Engineer: How does a small helical binder hold a site made largely of loops, where histidines and exposed backbone sit among prolines and small nonpolar side chains? That is the problem on this dihydroneopterin aldolase from Gemmatimonadota.

The target sequence is MSSDGSPRRTDPARRGRAHPPAAQSTPVAGEREITLRGMRFHALVGILEHERTVPQPLEVDLTVRSAAEDGILDYRRLYEQVERVVSAGPIDYLENIAERITRAAMEDSRIRLARVAVRKPHVALPGPLAYAEVVVRREREEGSR

The starting minibinder, 74 residues long, is GMSVLEEFEKRLKEVYEIAKKKNISVEEFIKALFEVMAEFYKKYKDKLDLDEAHDILFDIYNEYQELMKELEKQ

Structure prediction before any mutation:
Amino acid sequence: MSSDGSPRRTDPARRGRAHPPAAQSTPVAGEREITLRGMRFHALVGILEHERTVPQPLEVDLTVRSAAEDGILDYRRLYEQVERVVSAGPIDYLENIAERITRAAMEDSRIRLARVAVRKPHVALPGPLAYAEVVVRREREEGSR
Amino acid sequence: GMSVLEEFEKRLKEVYEIAKKKNISVEEFIKALFEVMAEFYKKYKDKLDLDEAHDILFDIYNEYQELMKELEKQ
């Protein structure tokens, strides 16, 4: 087929020019959540001398939420925002990185909530650990623009 | 020949042996290890695999910590 059983006149979507504004009469309500998990970078982070000049392994999760009716979020843009923050010059604390990422993500007015986890696996402590983790969450105030 | 990472690890192990003989504090030891890493990063940049370099450094650091704890029990 292409003598395709072409849509017939009985197809509801094709019924009439004055077809009720079906798109408006049944809006989809809901919330969409996207997570970029386990993004890996090398970043200048920390207050020790070597941390200012030798990039440190770092892992980032970014979760964002938006209303479903606001369209599709572009996760490539989200990744680029994370990369931009992480690639900036030396940053003192993991919390600063996490805070900057949430602010960058929230520049998109469609995003209602951003949650960032930043993990640093190499921390000089009296014993081994898998990583240190900082989590920052930022949410847009309702009714505020 | 020996890869950049293999040279790096060899240098860290040399520092370990010296530190052990001189009974260097754990704090001074890890500073010495990081000085080696900074030297290698400056010289080799992208040729030094930073993930593996940090893993190796911290494995050696953790081994030294365990050694010093055992010596304190004696």

Analyst: It has to cover the nonpolar patches without stranding the polar groups beside them, using its second and third helices. Every structure and every gain or loss of binding here is computed, with no measurement to confirm it. Each round is compared with the running best, and swaps are always in the binder.

Engineer: We begin on the third helix with Phe58 to Gln. The ring rests against target His122, Val123 and Ala124.

Analyst: Predicted binding is reduced. Glutamine only grazes His122 and Val123, probably because a slim, polar side chain covers this loop poorly. Phe58 stays.

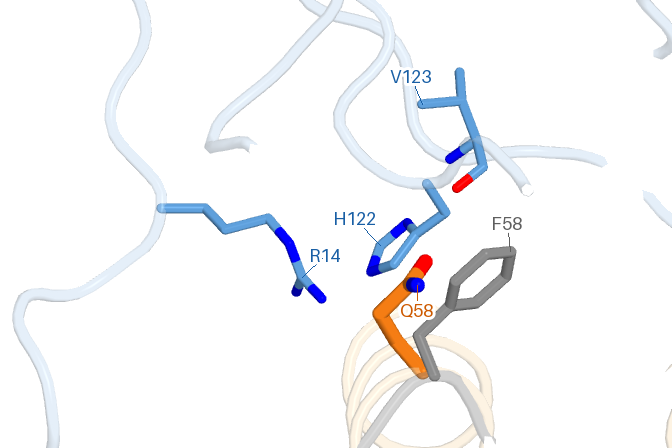
Phe58 to Gln near target His122 and Val123, with the old side chain gray, the new one orange and target residues blue. Throughout, dashed lines are the polar contacts of just the one model drawn; the text follows the consensus of the predictions, so the two can differ.

Engineer: What about Met37 to Trp, on the second helix? The methionine lies against target Val54.

Analyst: That underperforms badly in silico. Tryptophan reaches target His50, Val54 and Gln56, but the pose shifts and binder His54 stops packing against Gln56. The indole seems too bulky to fit without disturbing its neighbors.

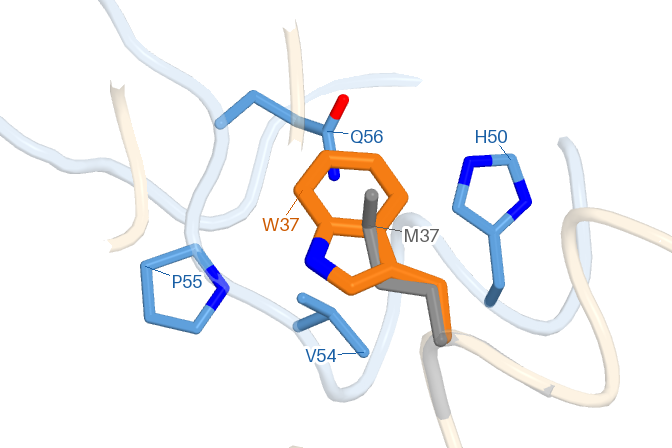
Met37 to Trp, with target His50, Val54, Pro55 and Gln56.

Engineer: And Glu35 to Asp? That second-helix glutamate has no lasting contact with the target.

Analyst: It comes out ahead in the prediction, so Asp35 joins the running best. Aspartate makes no lasting contact either, leaving the gain unexplained by the interface.

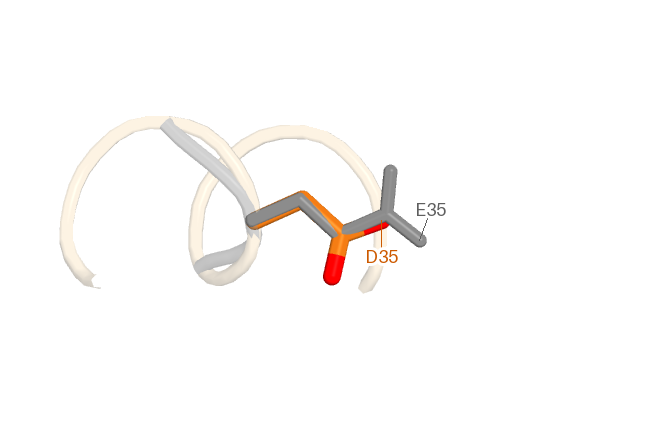
Glu35 to Asp, with no target residue near enough to draw.

Engineer: Next, His54 to Trp with Phe58 to Tyr. Binder His54 hydrogen-bonds to target Gln56 and packs against it, Pro57 and His122. Phe58 covers target residues 122 to 124.

Analyst: The pair is predicted to destabilize the complex greatly. Tryptophan keeps the packing, adds target Val54 and bonds to the Pro55 backbone, but loses the Gln56 hydrogen bond. Tyr58 holds His122 and Val123, while both it and binder Ile30 lose Ala124. Crowding is plausible, though this round cannot say which swap is responsible.

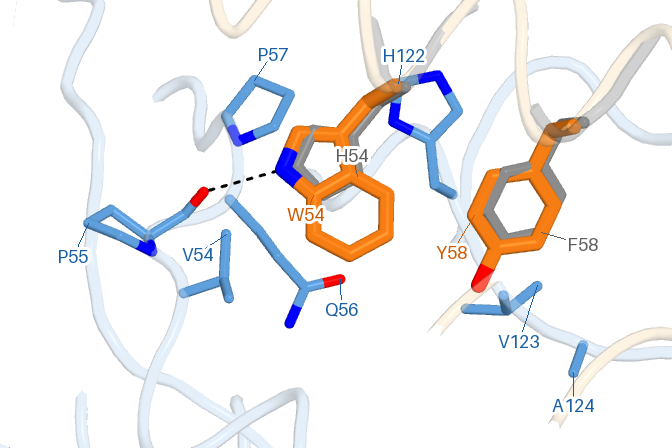
His54 to Trp and Phe58 to Tyr, with target residues 54 to 57 and 122 to 124.

Engineer: How do Phe34 to Thr and Asn62 to His fare together? Phe34 leans on target His50, and Asn62 just brushes target Gly127 and Pro128.

Analyst: Predicted binding is improved, and both carry forward. Threonine still meets His50, while His62 settles onto Gly127 and Pro128. Binder Lys31 gains a salt bridge to target Glu49, and binder Gln65 a hydrogen bond to the Pro126 backbone. In exchange, binder Ile30 loosens from Ala124 and Tyr61 loses its bond to the Leu125 backbone. A flat ring may suit the exposed glycine and proline, but neither swap can take the credit alone.

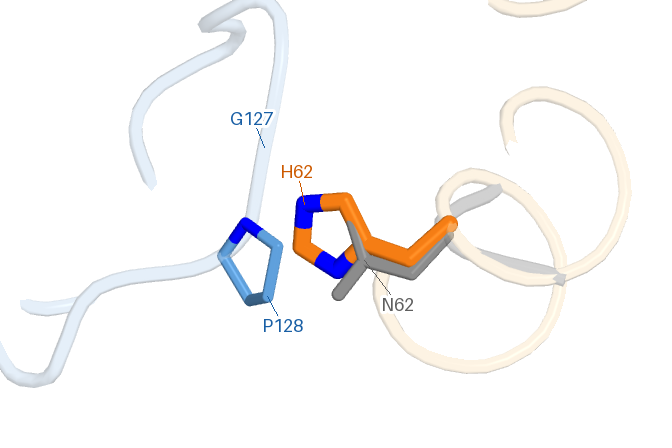
Asn62 to His, with target Gly127 and Pro128.

Engineer: What does Phe58 to Gln do in this new background? The ring still spans target His122, Val123 and Ala124.

Analyst: The design is far less likely to bind, by the model. Glutamine keeps only His122. Binder Tyr61 regains its bond to the Leu125 backbone, but that apparently cannot make up for the lost nonpolar cover.

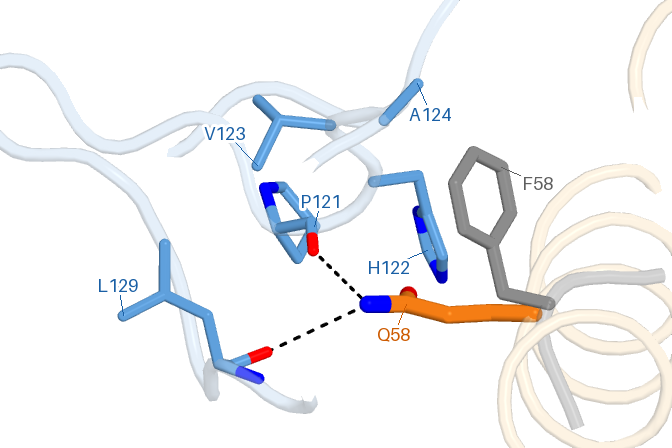
Phe58 to Gln, with target Pro121, His122, Val123, Ala124 and Leu129.

Engineer: Suppose His54 to Phe accompanies Phe58 to Gln. Binder His54 has its Gln56 bond and its packing on target Gln56, Pro57 and His122, and Phe58 has the same loop contacts.

Analyst: That falls far behind in the prediction. Phe54 keeps the packing and adds target Val54, but cannot form the side-chain hydrogen bond. Gln58 again holds only His122. Since Gln58 alone is already so costly, the effect of Phe54 is unclear.

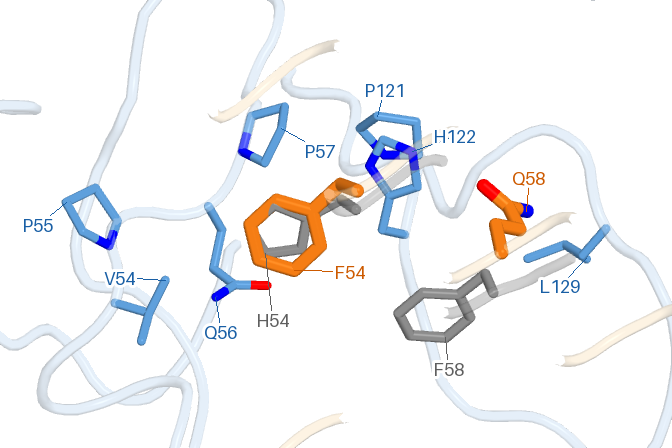
His54 to Phe and Phe58 to Gln, with target residues 54 to 57, Pro121 and His122.

Engineer: And Val26 to Pro with Phe58 to Gln? Val26, early in the second helix, has no stable target contact, while Phe58 lies along target residues 122 to 124.

Analyst: Predicted binding is sharply reduced. Proline makes no stable contact, Gln58 is left with His122, and binder Tyr61 comes off Ala124. Proline can strain a helix, but losing the ring at 58 could account for the drop by itself.

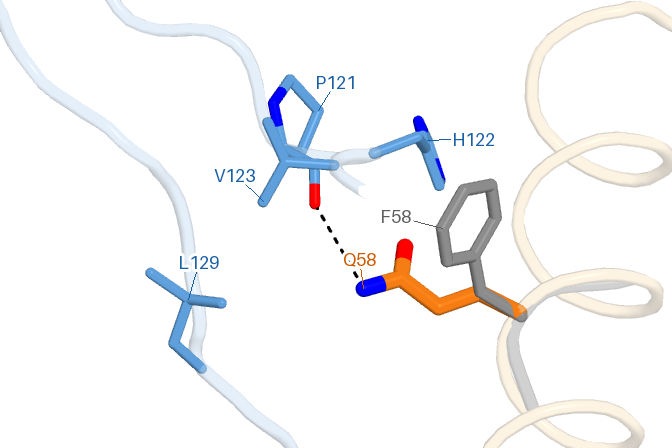
Phe58 to Gln, with target Pro121, His122, Val123 and Leu129.

Engineer: Now Ile30 to Phe, on the second helix. The isoleucine only skims target Ala124.

Analyst: This is predicted to stabilize the complex, and Phe30 enters the running best. The ring packs against target Leu48, His50 and Ala124, bridging separate stretches of the chain. Filling that space likely outweighs the loss of binder Gln65's bond to the Pro126 backbone.

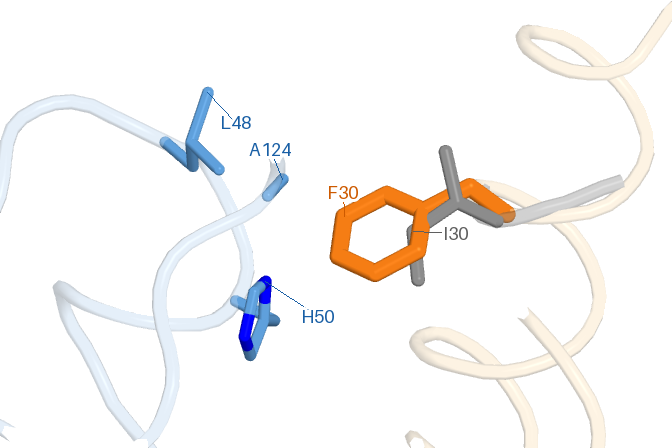
Ile30 to Phe, with target Leu48, His50 and Ala124.

Engineer: What happens with Met37 to Glu, where methionine meets target Val54?

Analyst: It underperforms in silico. Glutamate still touches Val54, but a carboxylate probably pays to shed water beside a nonpolar partner. Taken with the tryptophan result, this suggests a need for something nonpolar and slender.

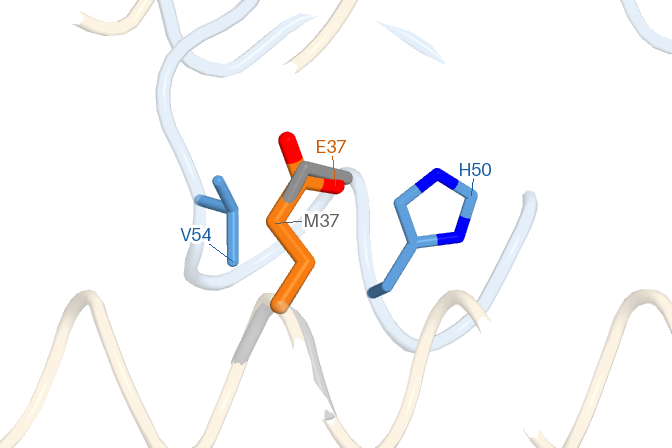
Met37 to Glu, with target His50 and Val54.

Engineer: Then His62 to Phe? The histidine sits on target Gly127 and Pro128.

Analyst: Predicted binding is essentially unchanged, so His62 remains. Phenylalanine covers the same residues, which suggests that the flat face matters more here than the histidine's nitrogens.

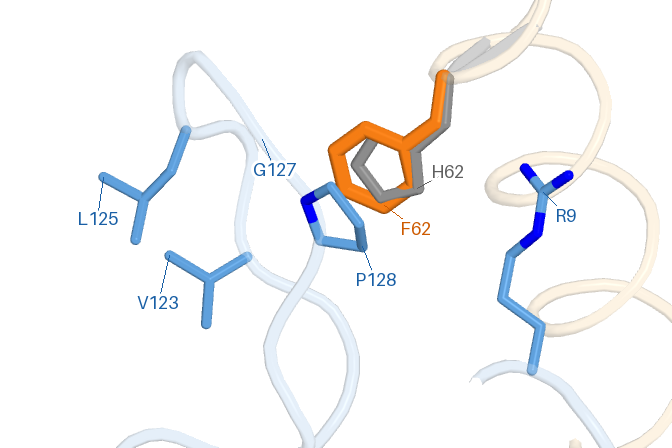
His62 to Phe, with target Val123, Leu125, Gly127 and Pro128.

Engineer: Consider Leu50 to Gln. This third-helix leucine nestles against target His42 and Pro55.

Analyst: By the model, that design is much less likely to bind. Glutamine retains His42 but lets go of Pro55. Leucine's branched hydrocarbon presumably fits against the proline ring in a way a polar amide cannot.

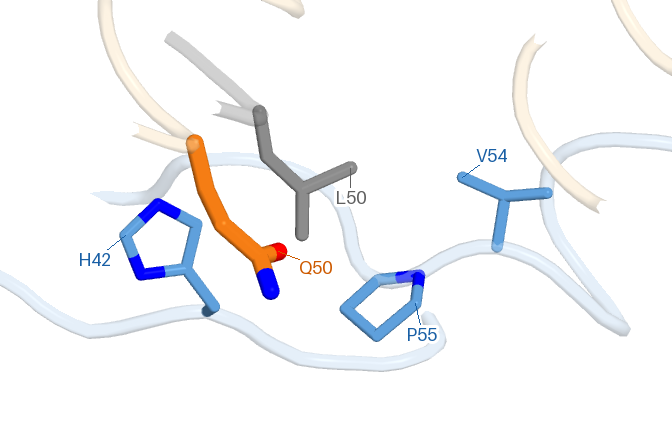
Leu50 to Gln, with target His42, Val54 and Pro55.

Engineer: How about Asp51 to Gln plus His62 to Val? Binder Asp51 hydrogen-bonds to target His42, and His62 covers target Gly127 and Pro128.

Analyst: Together they are predicted to destabilize the complex severely. Gln51 keeps the His42 bond and reaches target Pro57, but valine hardly meets Pro128. Binder His54 gains a bond to the Pro55 backbone while leaving His122, and binder Gln65 slips off Pro126. Weaker cover of that loop is a plausible cause, although the swaps cannot be separated.

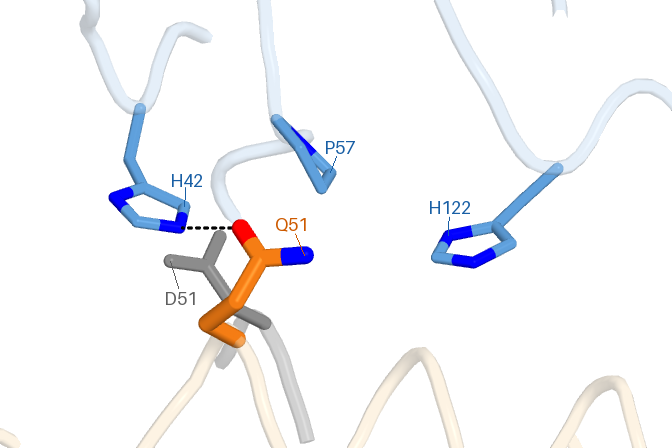
Asp51 to Gln, with target His42, Pro57 and His122.

Engineer: And Tyr41 to Leu, on the second helix? The tyrosine lies across target Val54 and Pro55.

Analyst: Leucine comes out behind in the prediction. It keeps Val54 but misses Pro55, so being nonpolar seems insufficient without the ring's reach. As at binder position 50, the drop coincides with losing contact with that proline.

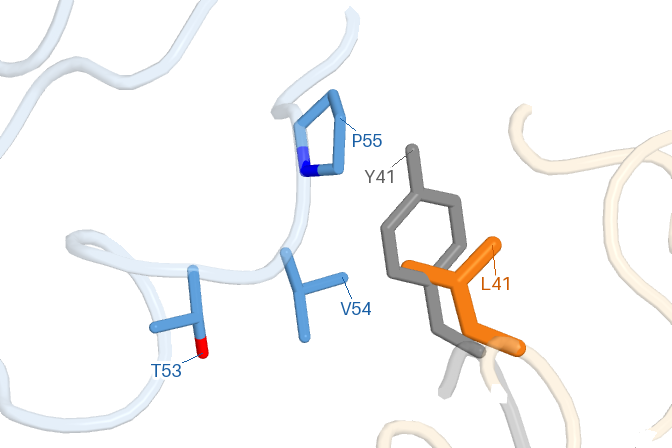
Tyr41 to Leu, with target Thr53, Val54 and Pro55.

Engineer: Take Phe30 to Ile with Tyr61 to Leu. Phe30 joins target Leu48, His50 and Ala124, and Tyr61, on the third helix, also rests on Ala124.

Analyst: Predicted binding is reduced. Ile30 merely grazes Ala124, and Leu61 finds no consistent partner. Undoing the earlier gain at 30 may explain the result, so the cost of Leu61 is uncertain.

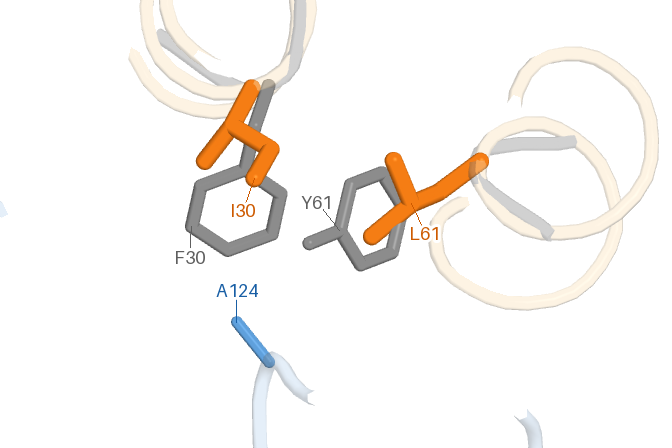
Phe30 to Ile and Tyr61 to Leu, with target Ala124.

Engineer: What of Phe58 to Tyr by itself? In the running best, the ring contacts target His122 and Val123.

Analyst: The two are about level in silico, and Phe58 is retained. Tyrosine makes the same contacts, so the hydroxyl seems tolerated as long as the ring is there. That points toward Trp54 as the trouble in the earlier pairing, though the background has since changed.

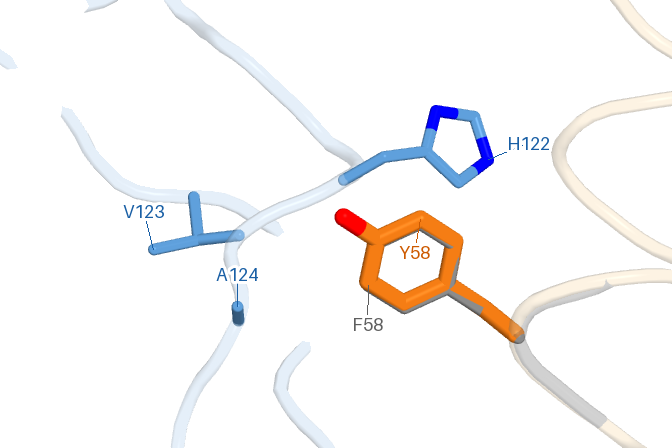
Phe58 to Tyr, with target His122, Val123 and Ala124.

Engineer: And Asp55 to Lys with Tyr61 to Phe? Binder Asp55 hydrogen-bonds to target His122, and Tyr61 sits against target Ala124.

Analyst: Predicted binding hardly moves, and neither swap is kept. Lysine loses the bond and only brushes His122, while phenylalanine preserves the Ala124 contact. Unless the effects cancel, neither that bond nor the tyrosine hydroxyl appears to contribute much.

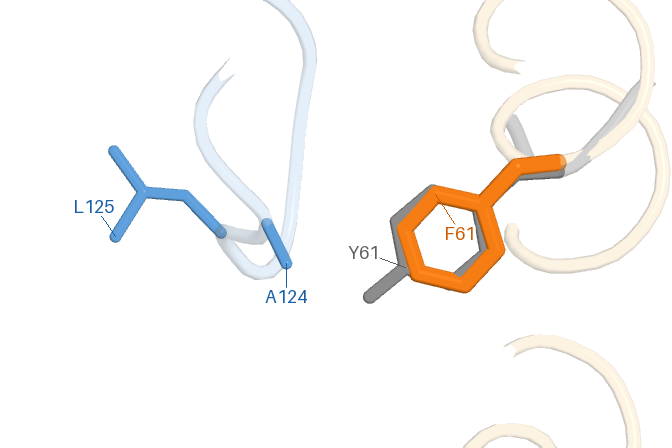
Tyr61 to Phe, with target Ala124 and Leu125.

Engineer: Which design is best overall?

Analyst: The one carrying Ile30 to Phe, Phe34 to Thr, Glu35 to Asp and Asn62 to His. It far outperforms the start in silico, and its interface is predicted with confidence.

Its sequence is GMSVLEEFEKRLKEVYEIAKKKNISVEEFFKALTDVMAEFYKKYKDKLDLDEAHDILFDIYHEYQELMKELEKQ

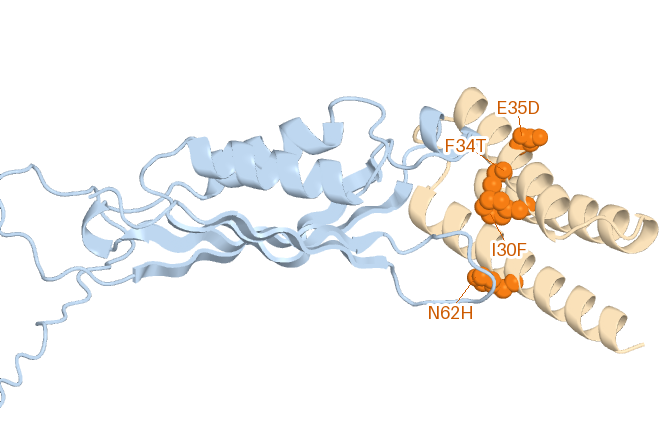
The whole final complex, with the target pale blue, the binder pale orange and side chains that differ from the start as orange spheres.

Engineer: So what does this target want from a binder?

Analyst: The predictions favor fitted, mostly nonpolar cover. Around target Val54 and Pro55, that means a slender methionine at binder position 37, a far-reaching ring at 41 and leucine at 50. Along target residues 122 to 128, they favor Phe or Tyr at 58 and His or Phe at 62, and probably accept either Tyr or Phe at 61. Phe30 ties that loop to target Leu48 and His50.

Among the polar contacts, binder His54 with target Gln56, Asp51 with His42 and Lys31 with Glu49 are reasonable to keep, though none is tested alone, while Asp55 looks replaceable. The predictions argue against glutamine at 50 or 58, against bulk or negative charge at 37, against trading the ring at 41 for leucine and, more tentatively, against tryptophan at 54.